# Side-chain replacements in a minibinder against acyl carrier protein

The target was acyl carrier protein from Gammaproteobacteria: MSDYQSKIREHIASELGIDLSSVSDSDPLFTSGLIDSFALIELLAFLEQELGADIDIADIDIDKIDTIEAIAKLAS

The starting design was an 82-residue helical minibinder: SPAERGLALTRLILDIFRENPGAYPAIVRAMREVLEELRRDPSPAARERFTAEQLEDLREYRRTGDEEAFEARQRARRAARQ

A model of the two together, with the target as the first chain:
Amino acid sequence: MSDYQSKIREHIASELGIDLSSVSDSDPLFTSGLIDSFALIELLAFLEQELGADIDIADIDIDKIDTIEAIAKLAS
Amino acid sequence: SPAERGLALTRLILDIFRENPGAYPAIVRAMREVLEELRRDPSPAARERFTAEQLEDLREYRRTGDEEAFEARQRARRAARQ
């Protein structure tokens, strides 16, 4: 879990160009406006391609992707 | 507001995925193109313009199910920025 959270945090910061220096793993991402829809698509691709996540895209709601903790759970 | 529109776009995309998972590749292509554009012009104004454009195009796509028309609108928008 923490390893996934670290990888997800690194991806968001470096590949999506988002400053996470003051963002905890439980802070809202989409509902706060920190991350937008364009970043969502790259994040899902990252989870599948780099972390090997088996994601059912028909089963994703905002609650499952709105924090680094939730995204890590989605990927596991 | 900008935050409300951004969230509306996220929710719309997730709704389309739930209703039509087959839309995933086309939506991924469109969003990746926008992300490339935002890397070149990361201004808030550009982000707002792209958000409004994608809301319009995806709402129409959701209503019609016409993927070819969605792709064509996306191509036309990219051409207009050249």
């Amino acid at each position: 879990m923490s390893d996934y959270q670290s990888k997800i945090r690194e991806h968001i910061a470096s590949e999506l160009g988002i400053d996470l220096s003051s963002v905890s793993d439980s802070d809202p991402l989409f509902t706060s406006g920190l991350i937008d829809s364009f970043a969502l698509i790259e994040l899902l691709a990252f989870l599948e391609q780099e972390l090997g996540a088996d994601i059912d895209i028909a089963d994703i709601d905002i609650d499952k992707i709105d924090t680094i903790e939730a995204i890590a759970k989605l990927a596991s | 507001s900008p935050a409300e529109r951004g969230l509306a776009l996220t929710r719309l995309i997730l709704d389309i995925f739930r209703e039509n998972p087959g839309a995933y590749p086309a939506i991924v292509r469109a969003m990746r193109e926008v992300l490339e554009e935002l890397r070149r012009d990361p201004s808030p104004a550009a982000r707002e313009r792209f958000t409004a454009e994608q809301l319009e195009d995806l709402r129409e796509y959701r209503r019609t199910g016409d993927e070819e028309a969605f792709e064509a609108r996306q191509r036309a928008r990219r051409a207009a920025r050249q």

The site centred on a target helix bearing Ser37, Phe38, Ile41, Glu42 and Ala45. It was flanked by loop residues, with Phe30 and Asp36 before it and Ile57, Ile60 and Asp61 after it. Binder helix 1 ran from Phe30 and Ser37 towards Ile57, helix 2 lay along the target helix, and helix 3 approached Asp36 and Phe38.

All structures, and all judgements of whether binding rose, fell or held steady, were computed rather than measured. Each mutant was compared with the parent sequence, meaning the best design up to that point.

## Around target Ser37 and Phe38

L35I/F50I/Q54M altered three binder residues that lay against target Phe38, with Leu35 also reaching Glu42. The result was a predicted gain, and the mutant became the parent sequence. Ile35 kept both partners and added target Ile41, Ile50 stayed on Phe38, and Met54 made no persistent contact. Elsewhere, binder Arg39 formed a salt bridge with Glu42, while Gly6 and Thr10 lost backbone hydrogen bonds to target Ser37. The fit around Phe38 may have improved, but no single replacement could be credited.

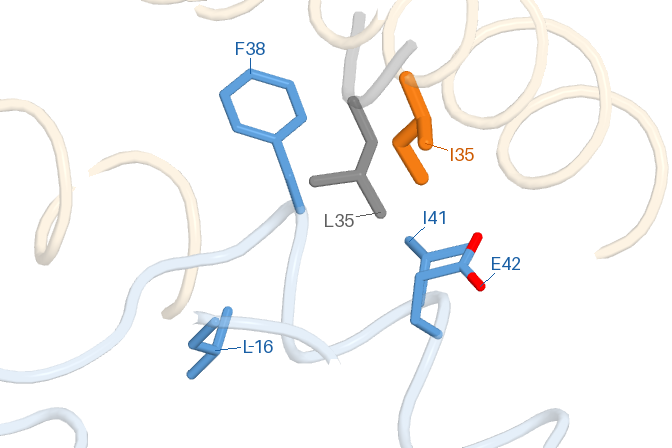
L35I is shown beside target Leu16, Phe38, Ile41 and Glu42, with the old side chain gray, the new one orange and the target residues blue. These views use one predicted model apiece and draw its polar contacts as dashes; the text goes by what most predictions agree on, which may be fewer bonds.

G6A added a methyl group in helix 1, where the glycine no longer had a steady partner. This mutant was expected to be a stronger binder and was carried forward. Ala6 only grazed target Asp36, so the contacts explained little. Alanine favors helical structure more than glycine does, and may have steadied the start of the helix.

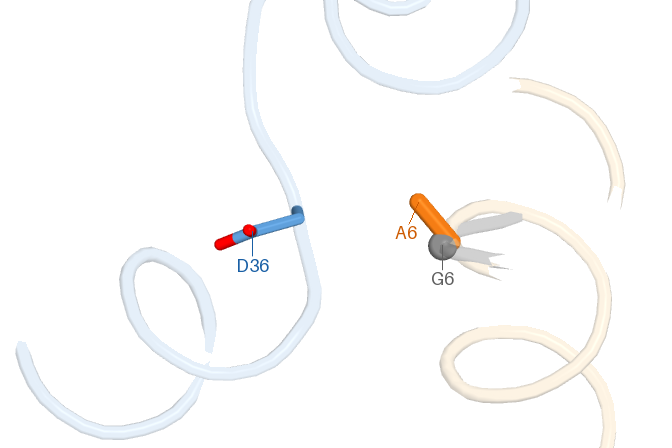
G6A is shown near target Asp36.

I35L restored the original leucine in place of an isoleucine that touched target Phe38, Ile41 and Glu42. The reversion was expected to enhance affinity, and the parent sequence now carried G6A/F50I/Q54M. Leu35 met target Leu16, Phe38, Ala39 and Glu42, while binder Ala6 gained contact with Phe30 and a backbone hydrogen bond to Ser37. Leucine branches farther from the backbone than isoleucine, which probably suited both this surface and the helix.

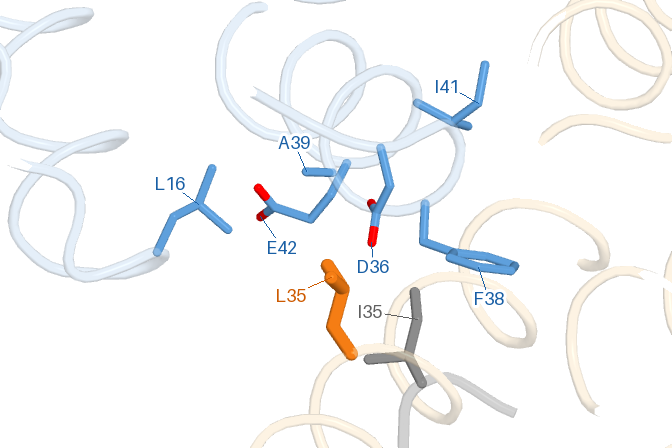
I35L is shown among target Leu16, Phe38, Ala39, Ile41 and Glu42.

M54F replaced a helix 3 methionine that had by now settled against target Phe38. A predicted loss followed, and Met54 was retained. Phe54 touched the same residue, so the contacts gave no explanation, although a rigid ring may have fitted less easily than a flexible chain.

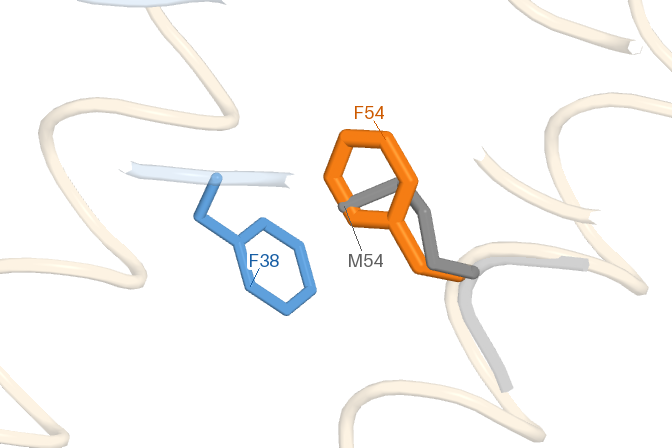
M54F is shown next to target Phe38.

V34E put a carboxylate in helix 2, where valine also rested against target Phe38. The mutant was expected to be a weaker binder. Glu34 still reached the ring, but binder Met54 lost it, and binder Phe17 left Ile41. Holding a charge against a nonpolar surface was probably unfavorable.

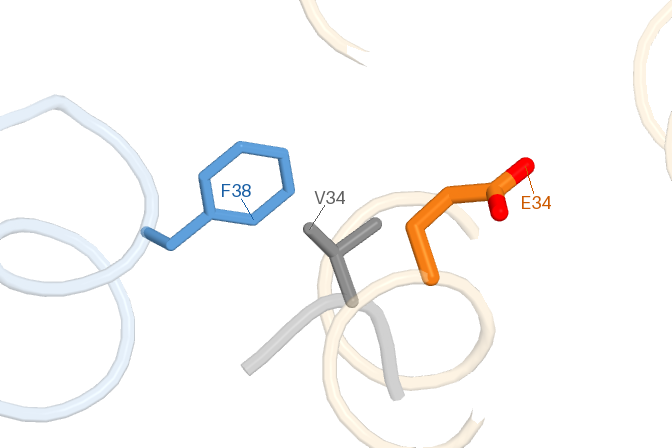
V34E is shown beside target Phe38.

## Along target Ile41 and Ala45

V28L enlarged a helix 2 residue that faced target Ala45. This replacement was expected to reduce affinity. Leu28 kept that contact and found no others, suggesting that the extra bulk had no useful space to fill.

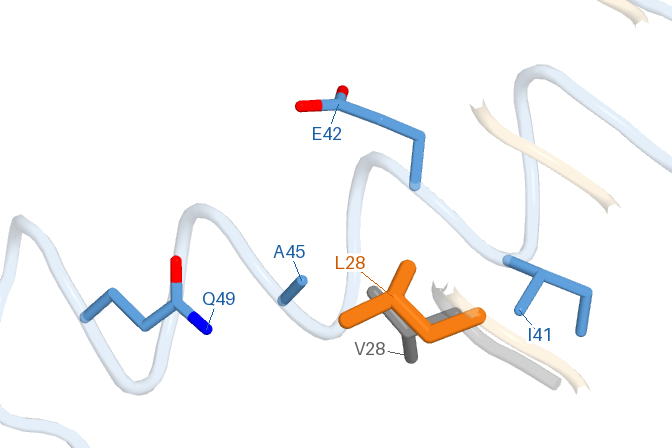
V28L is shown with target Ile41, Glu42, Ala45 and Gln49.

Y24W exchanged a helix 2 tyrosine that hydrogen-bonded to the backbone of target Ala45 and leaned against Glu48 and Ile57. The outcome was a predicted loss. Trp24 instead touched Ile41 and Leu44 and hydrogen-bonded to Glu48, while binder Leu14 and Phe17 each lost contacts. The larger ring could have disturbed helix 1 as well as forfeiting the bond to the backbone.

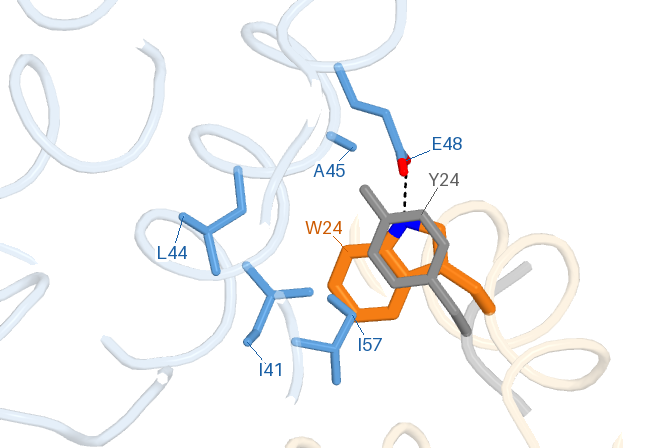
Y24W is shown among target Ile41, Leu44, Ala45, Glu48 and Ile57.

In M31L, leucine replaced the helix 2 methionine spanning target Phe38 and Ile41. Weaker binding was predicted. Both partners were preserved, leaving the cause unclear, though the longer, unbranched methionine may have filled the space between them better.

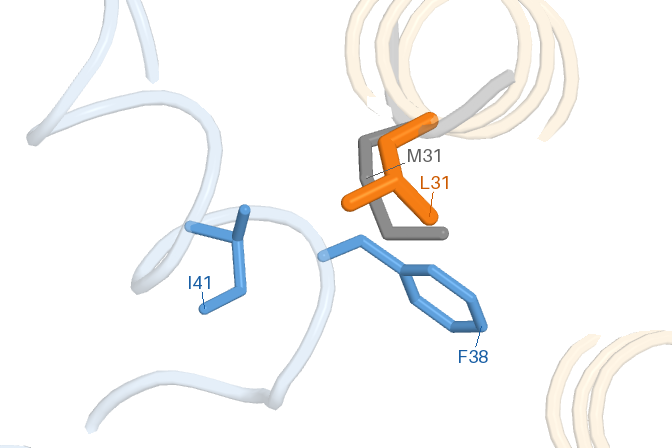
M31L is shown with target Phe38 and Ile41.

## Binder helix 1 and the target loops

L7F/I13Q/F17T changed three residues of helix 1. Leu7 had only brushed target Phe30 and Ile62, Ile13 had touched Ile41, and Phe17 had bridged Ile41 and Ile57. The mutant was expected to be a much weaker binder. Phe7 engaged Phe30 and Gln13 remained at Ile41, but Thr17 reached only Ile57, and binder Leu14 lost Asp61 and Ile62. Poorer hydrophobic cover of Ile41 was a plausible cause, although the replacements were not tested separately.

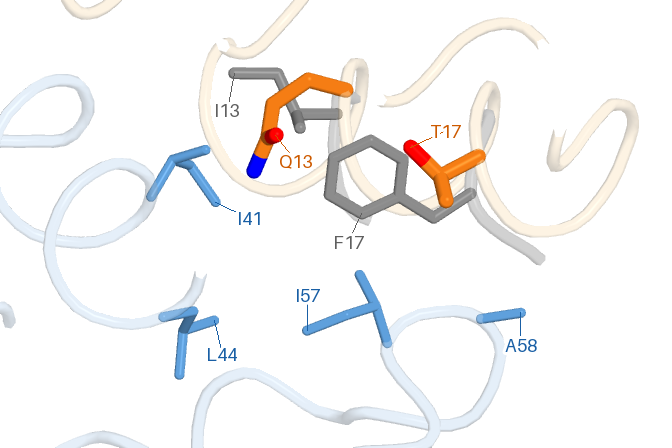
F17T and I13Q are shown with target Ile41, Leu44, Ile57 and Ala58.

R11Y/V34S/I50V involved three binder helices. Arg11 had made glancing contact with target Ile62, while Val34 and Ile50 bordered Phe38. The combination was expected to reduce affinity. Tyr11 lay more fully against Ile62 and Val50 kept Phe38, but Ser34 scarcely reached that ring and binder Leu9 lost it. Thinner packing around Phe38 may have outweighed the added contact.

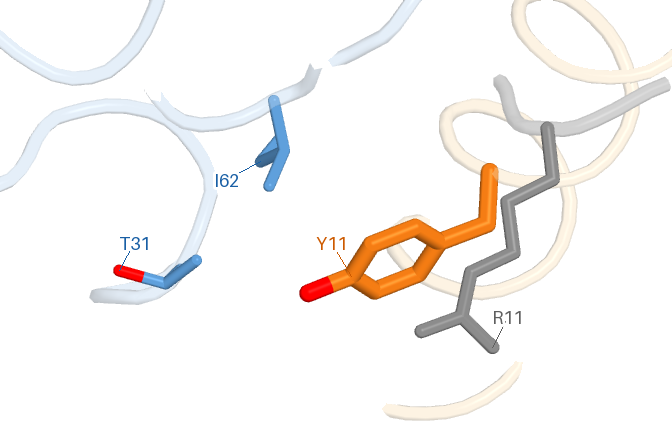
R11Y is shown near target Thr31 and Ile62.

T10V/L14I/M54F combined two helix 1 replacements with the earlier one beside target Phe38. Binder Thr10 had hydrogen-bonded to Ser37 and touched Phe30 and Ile62, while Leu14 had covered Ile60, Asp61 and Ile62. The predicted loss was large. Val10 met target Phe30, Ser37 and Leu40 without the hydrogen bond, Ile14 shifted to Ile57 and Ile60, and Phe54 stayed on Phe38. Because M54F alone had cost less, the helix 1 replacements probably contributed.

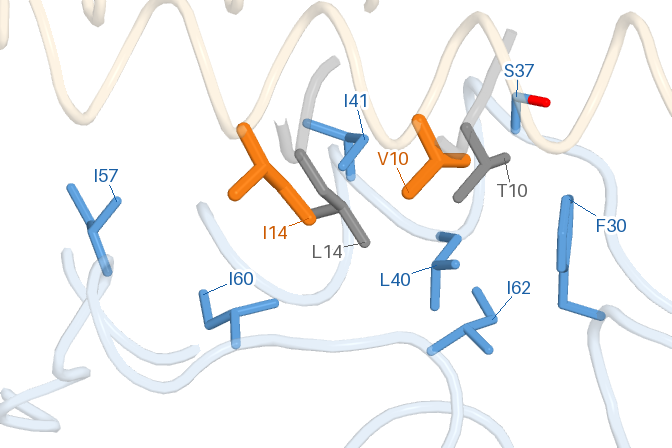
T10V and L14I are shown with target Phe30, Ser37, Leu40, Ile57, Ile60 and Ile62.

## The surroundings of target Phe38 and Ile60

L35E introduced an acid where binder Leu35 touched target Leu16, Phe38, Ala39 and Glu42. It was expected to reduce affinity sharply. Glu35 retained only Phe38 and Glu42, and its charge lay close to that of Glu42. Repulsion probably compounded the loss of nonpolar contact.

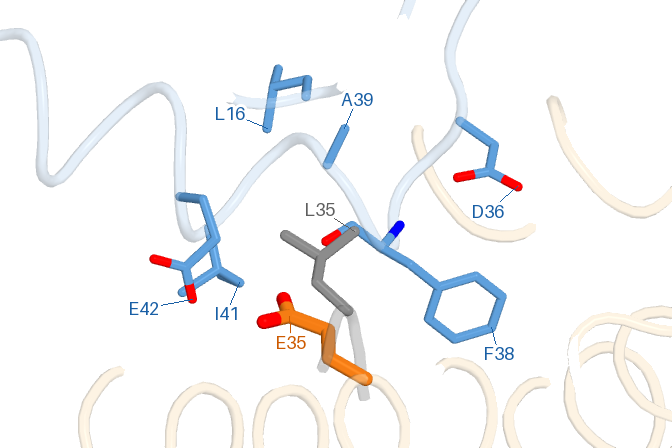
L35E is shown among target Leu16, Phe38, Ala39 and Glu42.

L9Y replaced a helix 1 leucine lying against target Ser37 and Phe38. A much weaker binder was predicted. Tyr9 kept both partners, but binder Ala6 lost Phe30 and its backbone hydrogen bond to Ser37. The bulkier ring may have displaced the start of the helix.

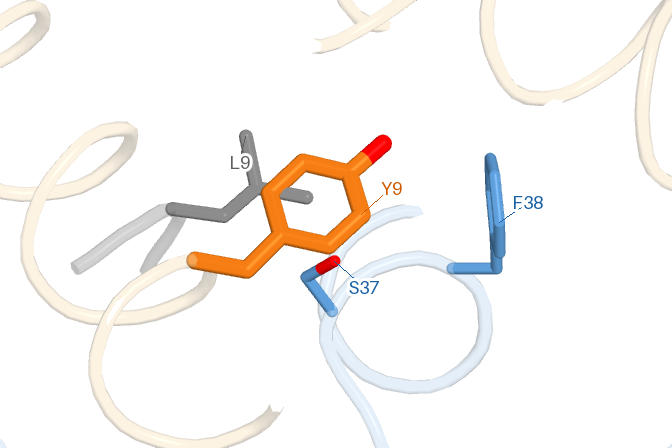
L9Y is shown beside target Ser37 and Phe38.

T51I placed a larger, nonpolar side chain in helix 3, where threonine only skimmed target Phe38. This brought a large predicted loss. Ile51 did engage Phe38, but binder Leu9 lost that ring and Ala6 lost Phe30 and Ser37. The new contact seemed to come at the expense of how helix 1 was seated.

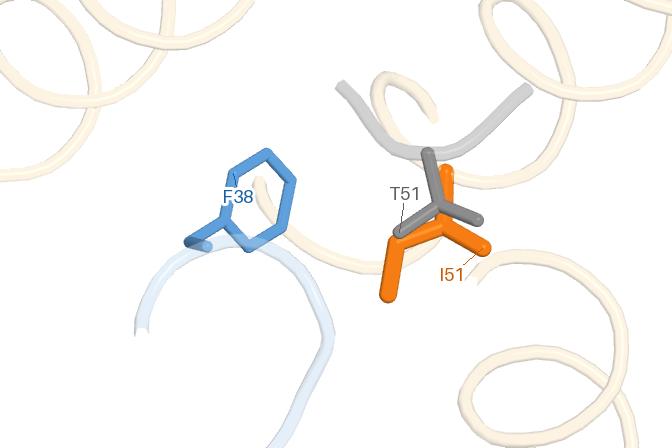
T51I is shown next to target Phe38.

L35W set an indole in place of the binder leucine adjoining target Leu16, Phe38, Ala39 and Glu42. The mutant was expected to be a weaker binder. Trp35 traded Leu16 for Glu15, while binder Tyr24 and Val28 lost their interactions with Ala45, and Phe17 left Ile41. An oversized side chain may have shifted helix 2.

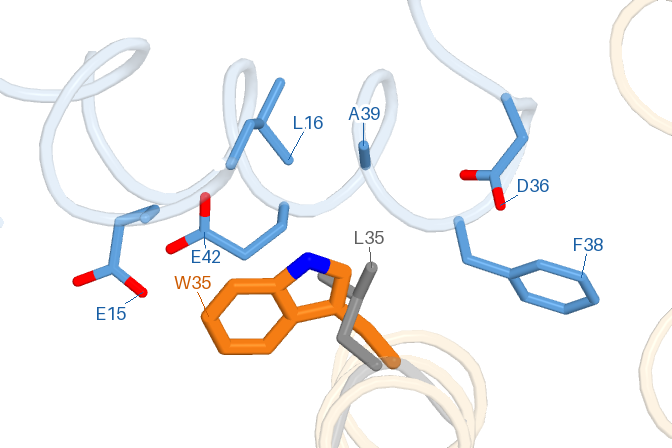
L35W is shown among target Glu15, Leu16, Phe38, Ala39 and Glu42.

R18H shortened a helix 1 residue that hydrogen-bonded to the backbone of target Ile60. Affinity was expected to fall greatly. His18 bonded to the backbone of Ala58 instead, and binder Ala6 and Thr10 lost their existing hydrogen bonds to Ser37, although Thr10 gained one to its backbone. Arginine's reach, and perhaps its positive charge near an acidic loop, may have helped position the helix.

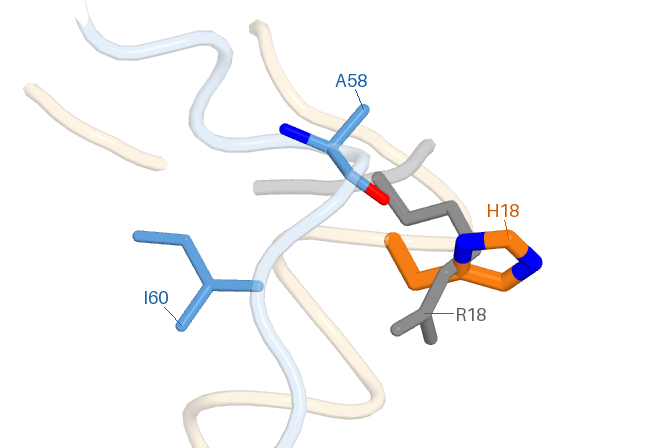
R18H is shown with target Ala58 and Ile60.

## The interface as a whole

The best design carried G6A/F50I/Q54M and was expected to be a much stronger binder than the starting design, with a confidently predicted interface.

Its sequence was: SPAERALALTRLILDIFRENPGAYPAIVRAMREVLEELRRDPSPAARERITAEMLEDLREYRRTGDEEAFEARQRARRAARQ

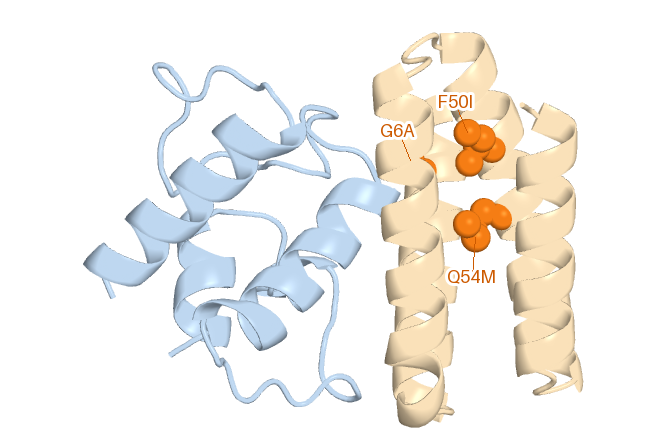
The final complex is shown with the target pale blue, the binder pale orange and the side chains that differ from the start as orange spheres.

The predictions favored a nonaromatic, hydrophobic collar around target Phe38, formed by binder Leu9, Met31, Val34, Leu35, Leu38, Ile50 and Met54. Position 35 gave the clearest evidence, with leucine preferred to isoleucine, tryptophan and glutamate. Farther along the site, they favored binder Val28 and Tyr24 at target Ala45 and, on the evidence of combined replacements only, hydrophobic Ile13, Leu14 and Phe17 over the target's isoleucines.

At the edges, the preferred design had binder Ala6 and Thr10 hydrogen-bonded to target Ser37, and Arg18 to the backbone of Ile60. Salt bridges from binder Arg32 and Arg47 to target Glu42 and Asp36 were present but untested. The predictions argued against acids near target Phe38 and Glu42, against histidine at binder position 18, and against extra bulk at positions already in contact, where a new interaction often came with the loss of others.